The target is a restriction endonuclease from Streptomyces, or possibly one domain of it. The site lies mainly on helices, with charged and polar side chains around a hydrophobic patch.

Target sequence: MAEQRPGPGSVEAKDLELIYKHFDGRKHDFETVASAVAARVLRGAGNSYVEGWLTRRSGDGGADFVGRLDIGIGLAGTSLVVLGQAKCVRLDNLVTAEQIARVVARLRRGWIGVYVTTGAYSVPTQTEMIEDQYPIYLVSLGG

The binder is a nanobody, numbered sequentially along its chain rather than by an antibody scheme.

Starting sequence: EVQLVESGGGVVQPGGSLRLSCVASRISLDGGIMAWYRQTPGNQRDWLATIFPFDDKRYADSVKGRFTVSRDNAKNTVYLQMNSLRPEDTALYYCRDELDGYWGQGTLVTVSS

The predicted pose of the binder on its target:
Amino acid sequence: MAEQRPGPGSVEAKDLELIYKHFDGRKHDFETVASAVAARVLRGAGNSYVEGWLTRRSGDGGADFVGRLDIGIGLAGTSLVVLGQAKCVRLDNLVTAEQIARVVARLRRGWIGVYVTTGAYSVPTQTEMIEDQYPIYLVSLGG
Amino acid sequence: EVQLVESGGGVVQPGGSLRLSCVASRISLDGGIMAWYRQTPGNQRDWLATIFPFDDKRYADSVKGRFTVSRDNAKNTVYLQMNSLRPEDTALYYCRDELDGYWGQGTLVTVSS
């Protein structure tokens, strides 16, 4: 969970610091990493995921990346639009429920969200997303 | 199951060169972040080089100018070109997937006259 960050001086902590420093100020480049992470997480659930399936919308400055998640096979199958956000922040930074809610507010019927960060999510924030059944995956590179 | 397999290690004289390879299976290296580390007995693994998307690279000061990391996405492989090798470069060399923390098993490099 968010309180189980890598220990200081560990390889994992050094990795996150290197990633953060590399992408700090390079938002668009970090979006490429975030899209790759989302693909790994979504495909790891046994589903088929296509990066960048949706074309960019004119005037849509809200999404950092998009994709399509295919669930099931044949007549039972369905496709969901995936709307992604990427936040490259300091390792001890907590993503707020308000930040996540902004992504959820942009989801249309049948869409899901993915939020990817170098930071963390507090336990109350994670609990709120689960209990309210928000259609969003929360991913932290630190764990 | 994700696997990273290093190869290309061996015995080489000081001043020599070696090229290490790291082949990934069950993950795509495209859009990913990969790194090389090395370890001597009794010590922690030392970071050497990292390759980021768009061919961006970072190196530890101890190897900058002598080692070059590169990636071939078509072969799902990361390379470490090691030039001007020194006896202190003798170590077990590992590649690491920085996004999920996977390690390879290592390939041994011995620099000895």

At the start, the binder's CDR2 lies against target L18, H22 and F23, while its CDR3 reaches target D15, V33, V37 and R40. All structures and binding effects here are computed from modelled interfaces, not measured. Replacements are always in the binder, and each trial modifies the template, meaning the best design so far.

Trial 1 combines R58Y, R96G, L99F and D100S, and is predicted to leave the binder far less able to bind. In the template, R58 rests on target L18, L99 fills the space by target V33, V37 and R40, and R96 and D100 form salt bridges with target D15 and R40 respectively. The variant has no reliable pose. Losing both charge pairs may contribute, but the replacements cannot be judged separately.

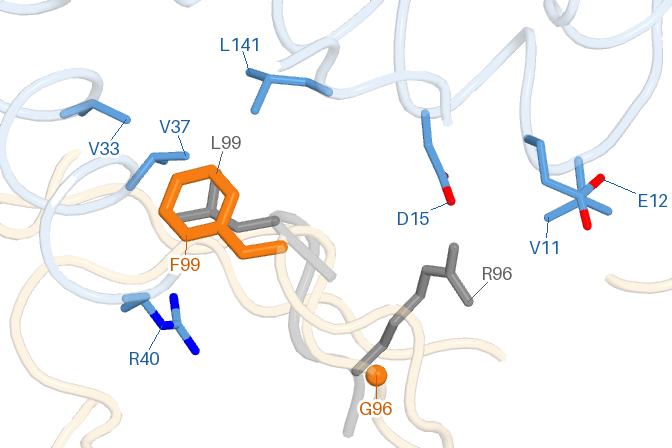
L99F and R96G near target D15, V33, V37 and R40, with old side chains gray, new ones orange and target residues blue. These views use one predicted model apiece and draw its polar contacts as dashes; the text follows the consensus of the predictions, so the two can differ.

Trial 2 makes P53K, and the modelled grip is much looser. The CDR2 proline sits against target V33, whereas the lysine variant cannot be placed with confidence. A long, charged side chain probably suits this hydrophobic spot poorly, and the loop may also need proline's rigidity.

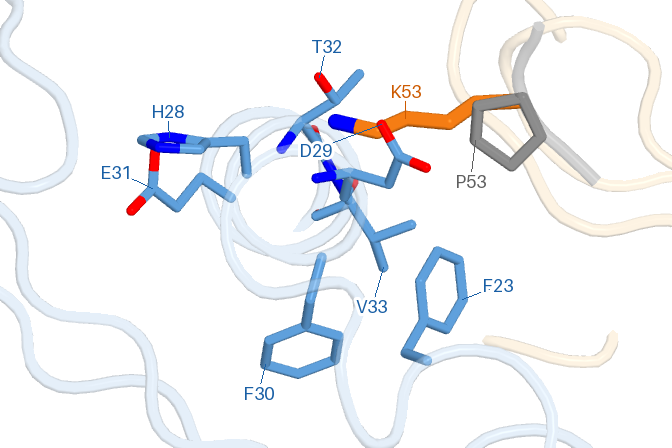
P53K laid onto the earlier pose, near target F23, D29, T32 and V33.

Trial 3, D30G, is predicted to roughly match the template, which is kept. This CDR1 aspartate only grazes target A36, and glycine makes no lasting contact, although binder I27 now meets target R40. The aspartate appears to contribute little.

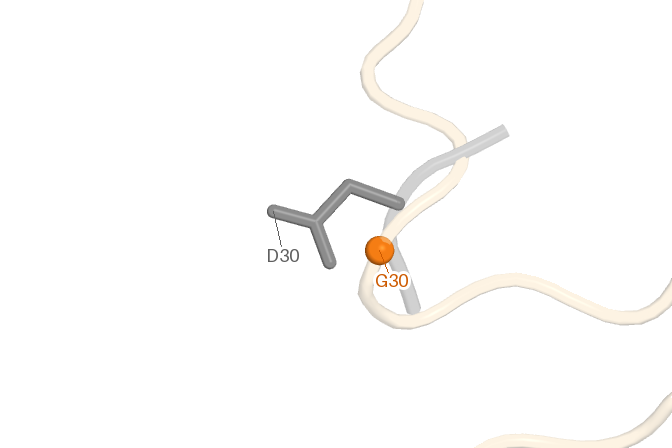
D30G, with no target residue close enough to be drawn.

Trial 4 brings together S28L, F52N, D56G and D97T, a set likely to be very detrimental to binding. In the template, the backbone of S28 hydrogen-bonds to target R40, and D97 pairs with the same arginine. F52 covers target L18, H22 and F23, while D56 touches H22 and forms a salt bridge with target R26. No dependable pose emerges, plausibly because CDR2 and CDR3 lose anchors at once.

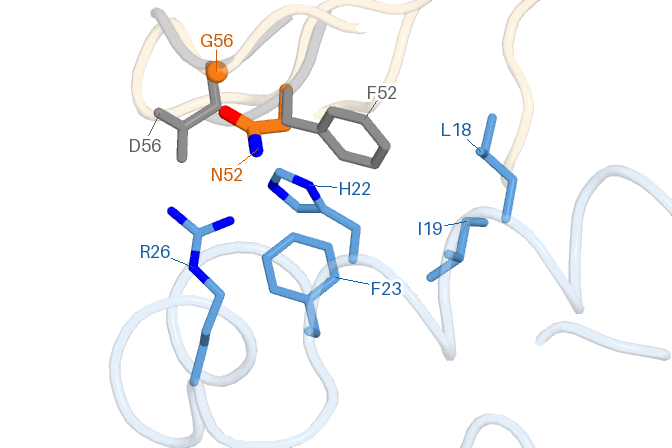
F52N and D56G laid onto the earlier pose, near target L18, H22, F23 and R26.

Trial 5, with S28N and R58L, is expected to leave the binder about as able to bind, so the template stands. N28 only brushes target R40, without the backbone hydrogen bond, and position 58 moves from target L18 to H22. As the pose shifts, binder I33 trades target I19 and V33 for L141. The gains and losses seem to cancel.

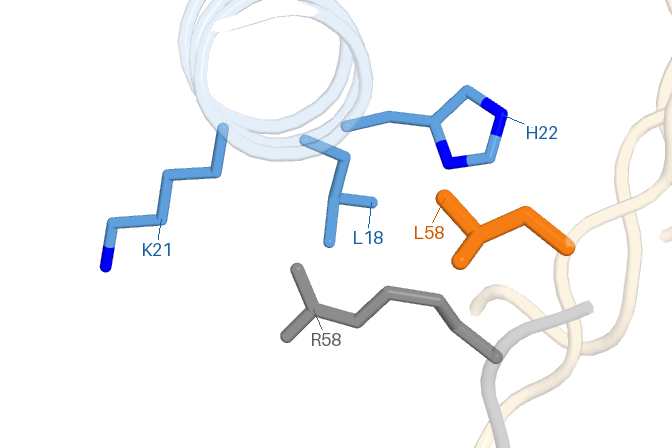
R58L beside target L18, K21 and H22.

Trial 6 pairs G31W with F52Y, and the predicted grip is far looser. Binder G31 lies just off target T32, V33 and A36, where a tryptophan may not fit. Tyrosine adds a hydroxyl to the ring that sits among target L18, H22 and F23. The model finds no convincing pose, and either replacement could be responsible.

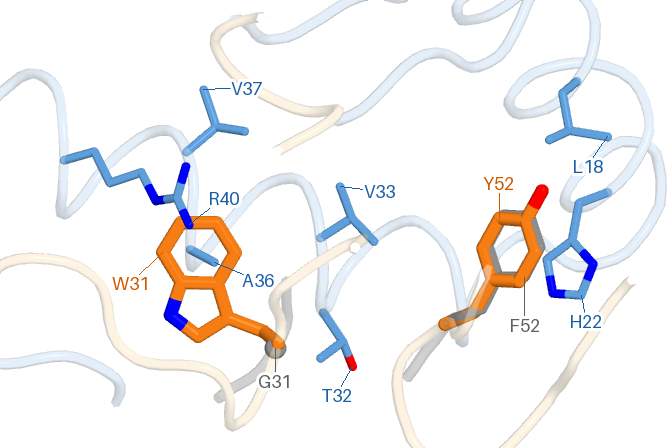
F52Y and G31W laid onto the earlier pose, near target L18, H22, T32, V33 and A36.

Trial 7, D56Y, falls far short of the template in the prediction. The aspartate touches target H22 and pairs with R26, though it also lies near the like-charged target D29. With tyrosine the pose becomes uncertain. In this setting, the salt bridge may be worth more than relief from that repulsion, or the ring may be too bulky.

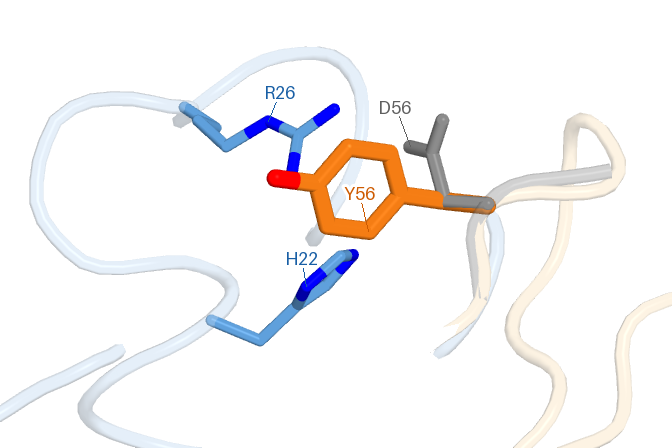
D56Y laid onto the earlier pose, beside target H22 and R26.

Trial 8 makes E98V, which is likely beneficial for binding and becomes the template. The CDR3 glutamate presses against target D15, putting two negative charges together. Valine keeps the contact without the charge, so the gain probably comes from removing repulsion. Binder R96 also gains a salt bridge with target E12, and binder R58 gives up target L18 for a hydrogen bond to H22.

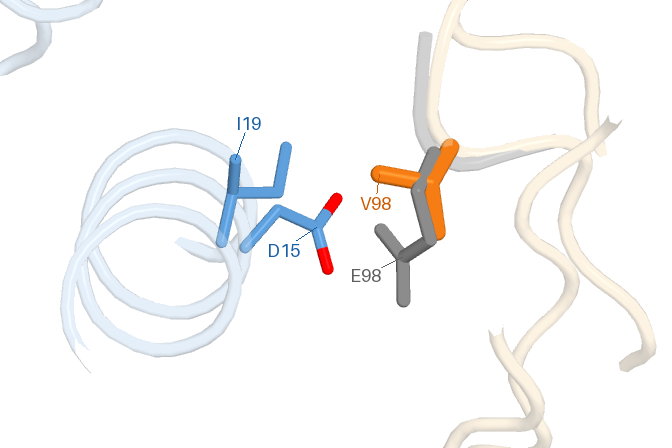
E98V beside target D15 and I19.

Trial 9, R96L, is thought to leave the binder less able to bind and is not kept. The arginine lies against target V11 and forms salt bridges with both E12 and D15. Leucine scarcely reaches V11 and D15, which suggests that this acidic part of the helix favors a long, positive side chain.

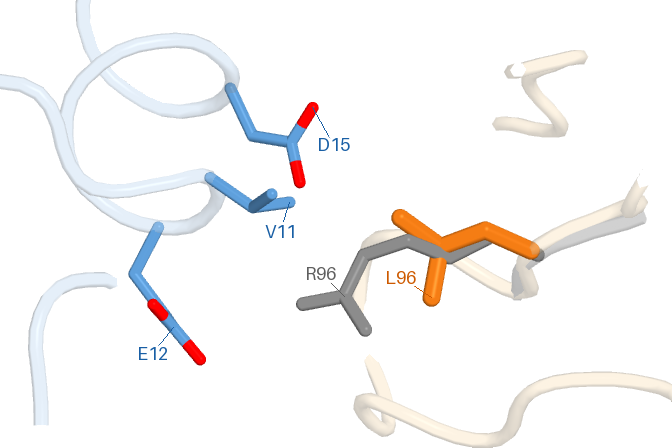
R96L beside target V11, E12 and D15.

Trial 10 combines G32A and D56I, and the computed grip is much looser. Alanine in CDR1 only skims target R40, as glycine does. I56 gives up target H22 and the R26 salt bridge to lie against F23, while binder F52 and I33 lose target L18 and I19 respectively. The new hydrophobic contact apparently does not repay these losses.

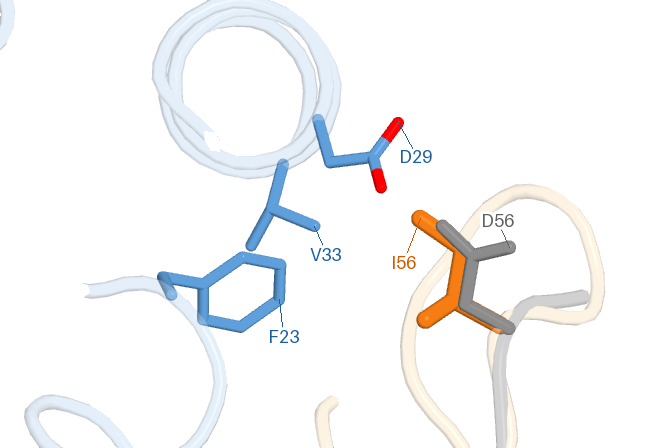
D56I near target F23, D29 and V33, with the old binder laid onto the new pose.

Trial 11, with F54Q and D100N, is predicted to perform about as well as the template, which stays. F54 rests on target D29 and T32, whereas glutamine hardly touches D29. N100 remains against target R40, with a hydrogen bond in place of the salt bridge. Neither the ring nor the charge looks essential here, although opposing effects could be hidden.

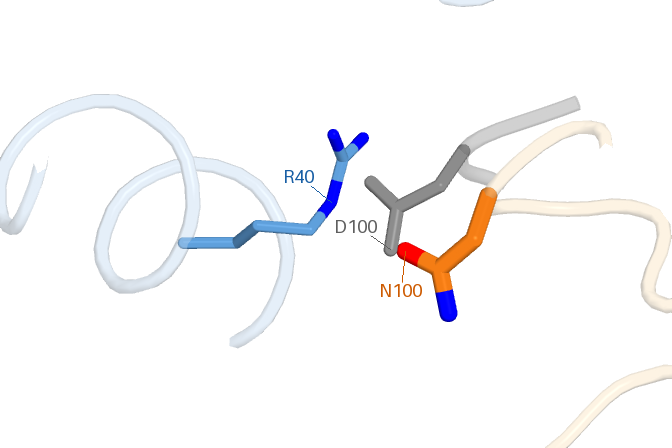
D100N beside target R40.

Trial 12 makes I27Y, T50V, F52H and D100Y, which together are likely to be strongly detrimental. Y27 loses a faint contact with target R40, V50 sits more firmly on target L18, and Y100 exchanges the R40 salt bridge for packing against target V37 and R40. Where F52 spans target L18, I19, H22 and F23, histidine keeps only H22. Reduced hydrophobic cover is a plausible cause, though it is not isolated.

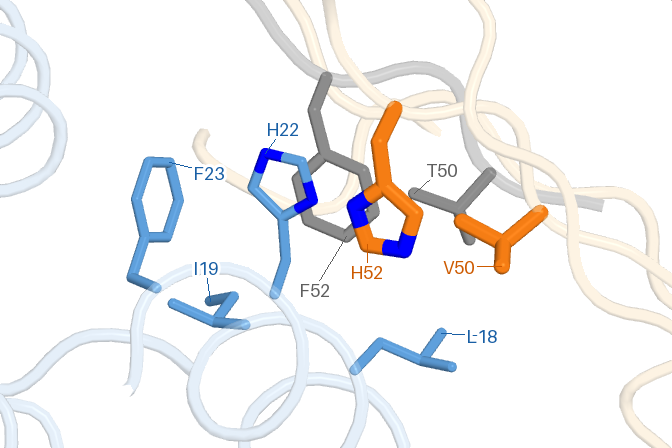
F52H and T50V near target L18, I19, H22 and F23.

Trial 13 pairs D56L with D100T and is expected to leave the binder far less able to bind. L56 leaves target H22 and R26 for F23, and T100 retains only a trace of contact with target R40. Both positions lose their salt bridges, and the pose shifts. As in trial 10, a hydrophobic residue at 56 ends up on F23 and binder I33 leaves target I19.

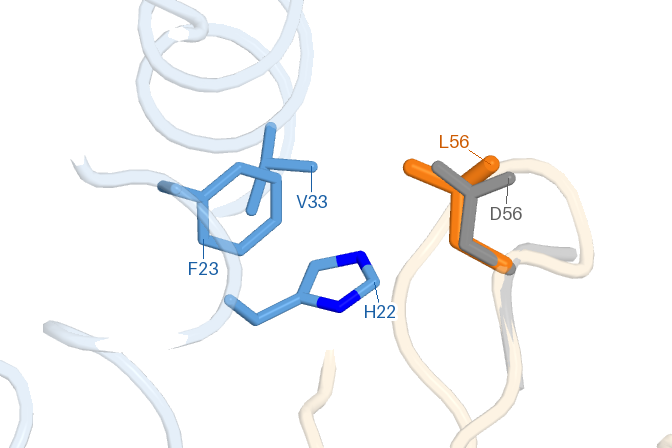
D56L near target H22, F23 and V33, with the old binder laid onto the new pose.

Trial 14 combines S28T, I33W, V98K and D100E, and the modelled grip is looser. T28 loses a marginal contact with target R40, and W33 lies on target D15 and I19 instead of I19 and V33. K98 forms a salt bridge with D15, while E100 preserves the one with R40. The binder adopts a different pose, perhaps to fit the tryptophan, but these contacts do not explain the decline.

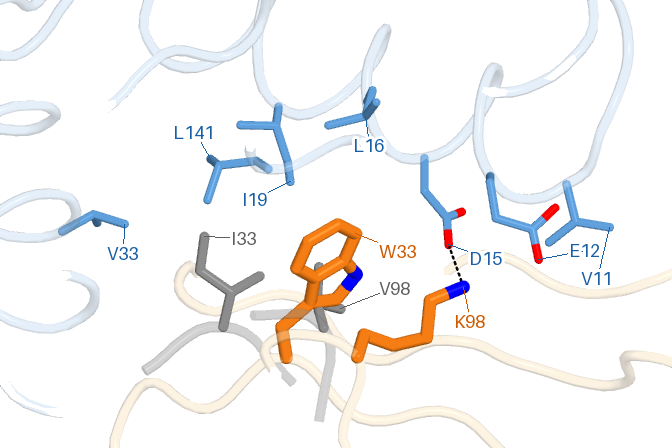
I33W and V98K near target E12, D15, I19 and V33.

Trial 15, with L99H and D100L, is predicted to outperform the template and takes its place. L99 lies against target V33, V37 and R40. H99 instead contacts V37 and V41, and its backbone hydrogen-bonds to that of target G143, at the end of the chain shown. L100 gives up the R40 salt bridge and only lightly touches R40 and G143. The new backbone pairing may outweigh that loss, but neither replacement is tested alone.

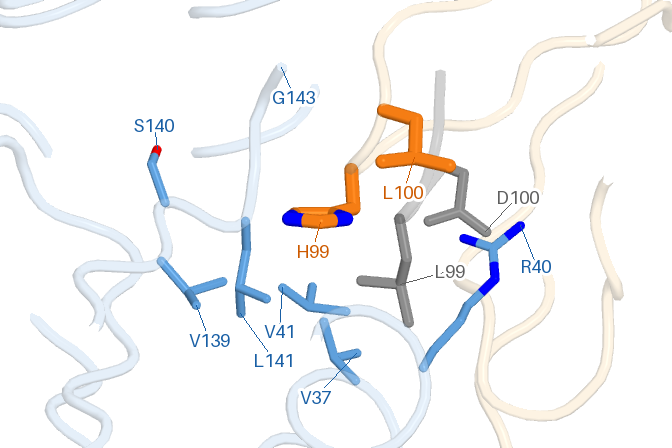
L99H and D100L near target V37, R40, V41 and G143.

Trial 16 makes G32A, F52M, D56I and V98N, a set likely to benefit binding, and it becomes the template. The pose shifts, and A32 settles against target R40. Position 52 moves from target I19, H22 and F23 to D15, L18 and I19. I56 loses the R26 salt bridge and the hydrogen bond to H22, but packs against L18 and H22. N98 only grazes target V11, E12 and D15, without the backbone bond that V98 makes to G143.

G32A and D56I are the same pair that fares so poorly in trial 10, so their effect evidently depends on the surrounding residues. Flexible methionine may make room for isoleucine beside target L18, although the CDR3 differences could matter too.

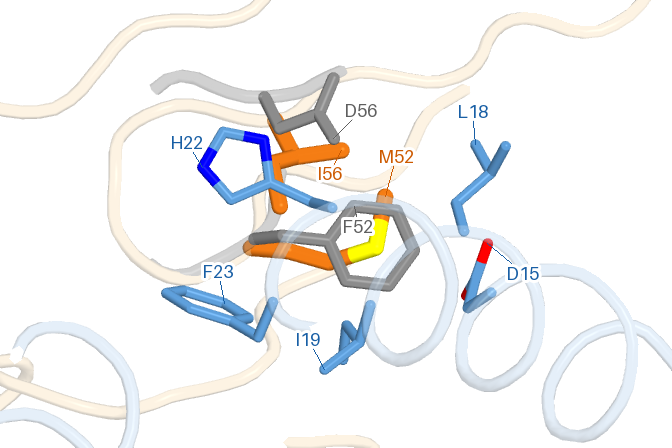
D56I and F52M near target D15, L18, I19, H22 and F23, with the old binder laid onto the new pose.

Trial 17 combines S28T, A32K, P53H and I56Y, and is thought to leave the binder much less able to bind. In the template, S28 and A32 meet target R40, P53 meets target V33, and I56 covers target L18 and H22. The variant yields no trustworthy pose. Lysine may be repelled by R40, and the replacements at 53 and 56 echo trials 2 and 7, but no single cause can be assigned.

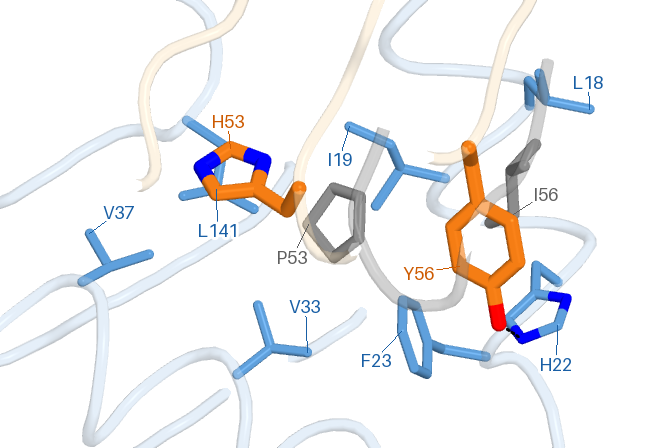
I56Y and P53H near target L18, H22, F23 and V33.

Trial 18, with S28Q and I56L, gives a predicted grip about as tight as before, so the template is retained. Q28 keeps the backbone hydrogen bond to target R40, packs against that residue and adds a hydrogen bond to target R43. L56 holds target H22 but loses L18, which may offset the gain.

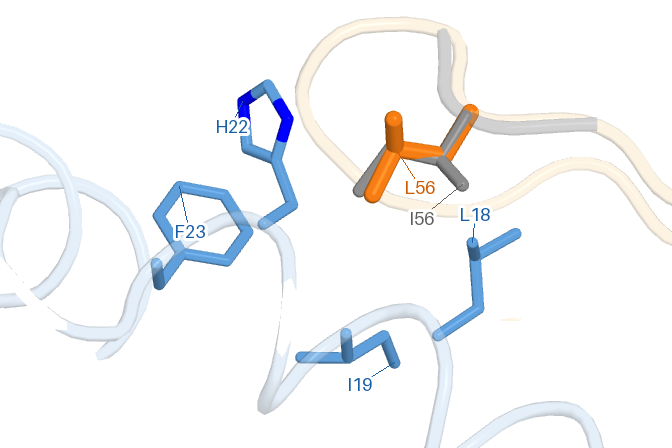
I56L near target L18, I19, H22 and F23.

The best design overall comes from trial 16 and differs from the start by G32A, F52M, D56I, E98N, L99H and D100L. It is predicted to bind far better than the starting nanobody, and its interface is modelled with confidence.

Final sequence: EVQLVESGGGVVQPGGSLRLSCVASRISLDGAIMAWYRQTPGNQRDWLATIMPFDIKRYADSVKGRFTVSRDNAKNTVYLQMNSLRPEDTALYYCRDNHLGYWGQGTLVTVSS

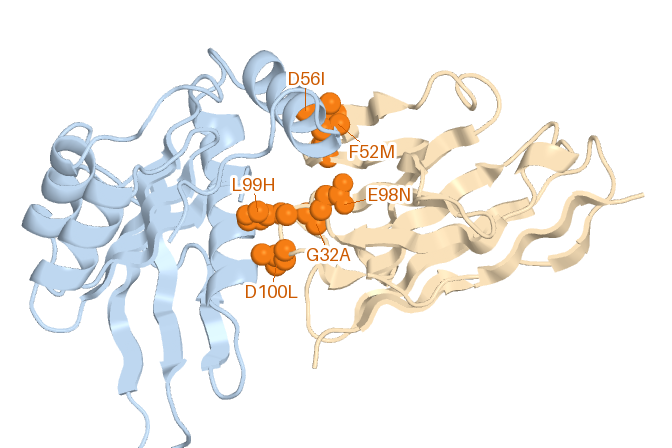
The whole final complex, with the target pale blue, the binder pale orange and side chains that differ from the start as orange spheres.

Against the target's acidic E12 and D15, the predictions favor positive or polar partners. In the final design, binder R96 pairs with E12, R58 pairs with D15, and T50 hydrogen-bonds to D15. Arginine at 96 has direct support from a single replacement, while position 98 is best left uncharged.

Across target L18, I19, H22, F23 and V33, the predictions favor hydrophobic cover, supplied by binder I33, M52, P53, F54 and I56. An aliphatic residue at 56 is favored only in the later setting that includes M52. Otherwise, aspartate paired with target R26 fares better.

At target R40, the favored arrangement is a salt bridge from binder D97, a backbone hydrogen bond from position 28, and nonpolar contacts from I27, A32 and L100. A second acid at 100 appears unnecessary. Binder H99 extends the interface by hydrogen-bonding to the backbone of target S140 and packing against L141.

The predictions argue against glutamate at binder position 98, leucine at 96, lysine at 53 and tyrosine at 56. Polar residues at 52 and tryptophan at 31 or 33 also look unfavorable, though they appear only alongside other replacements.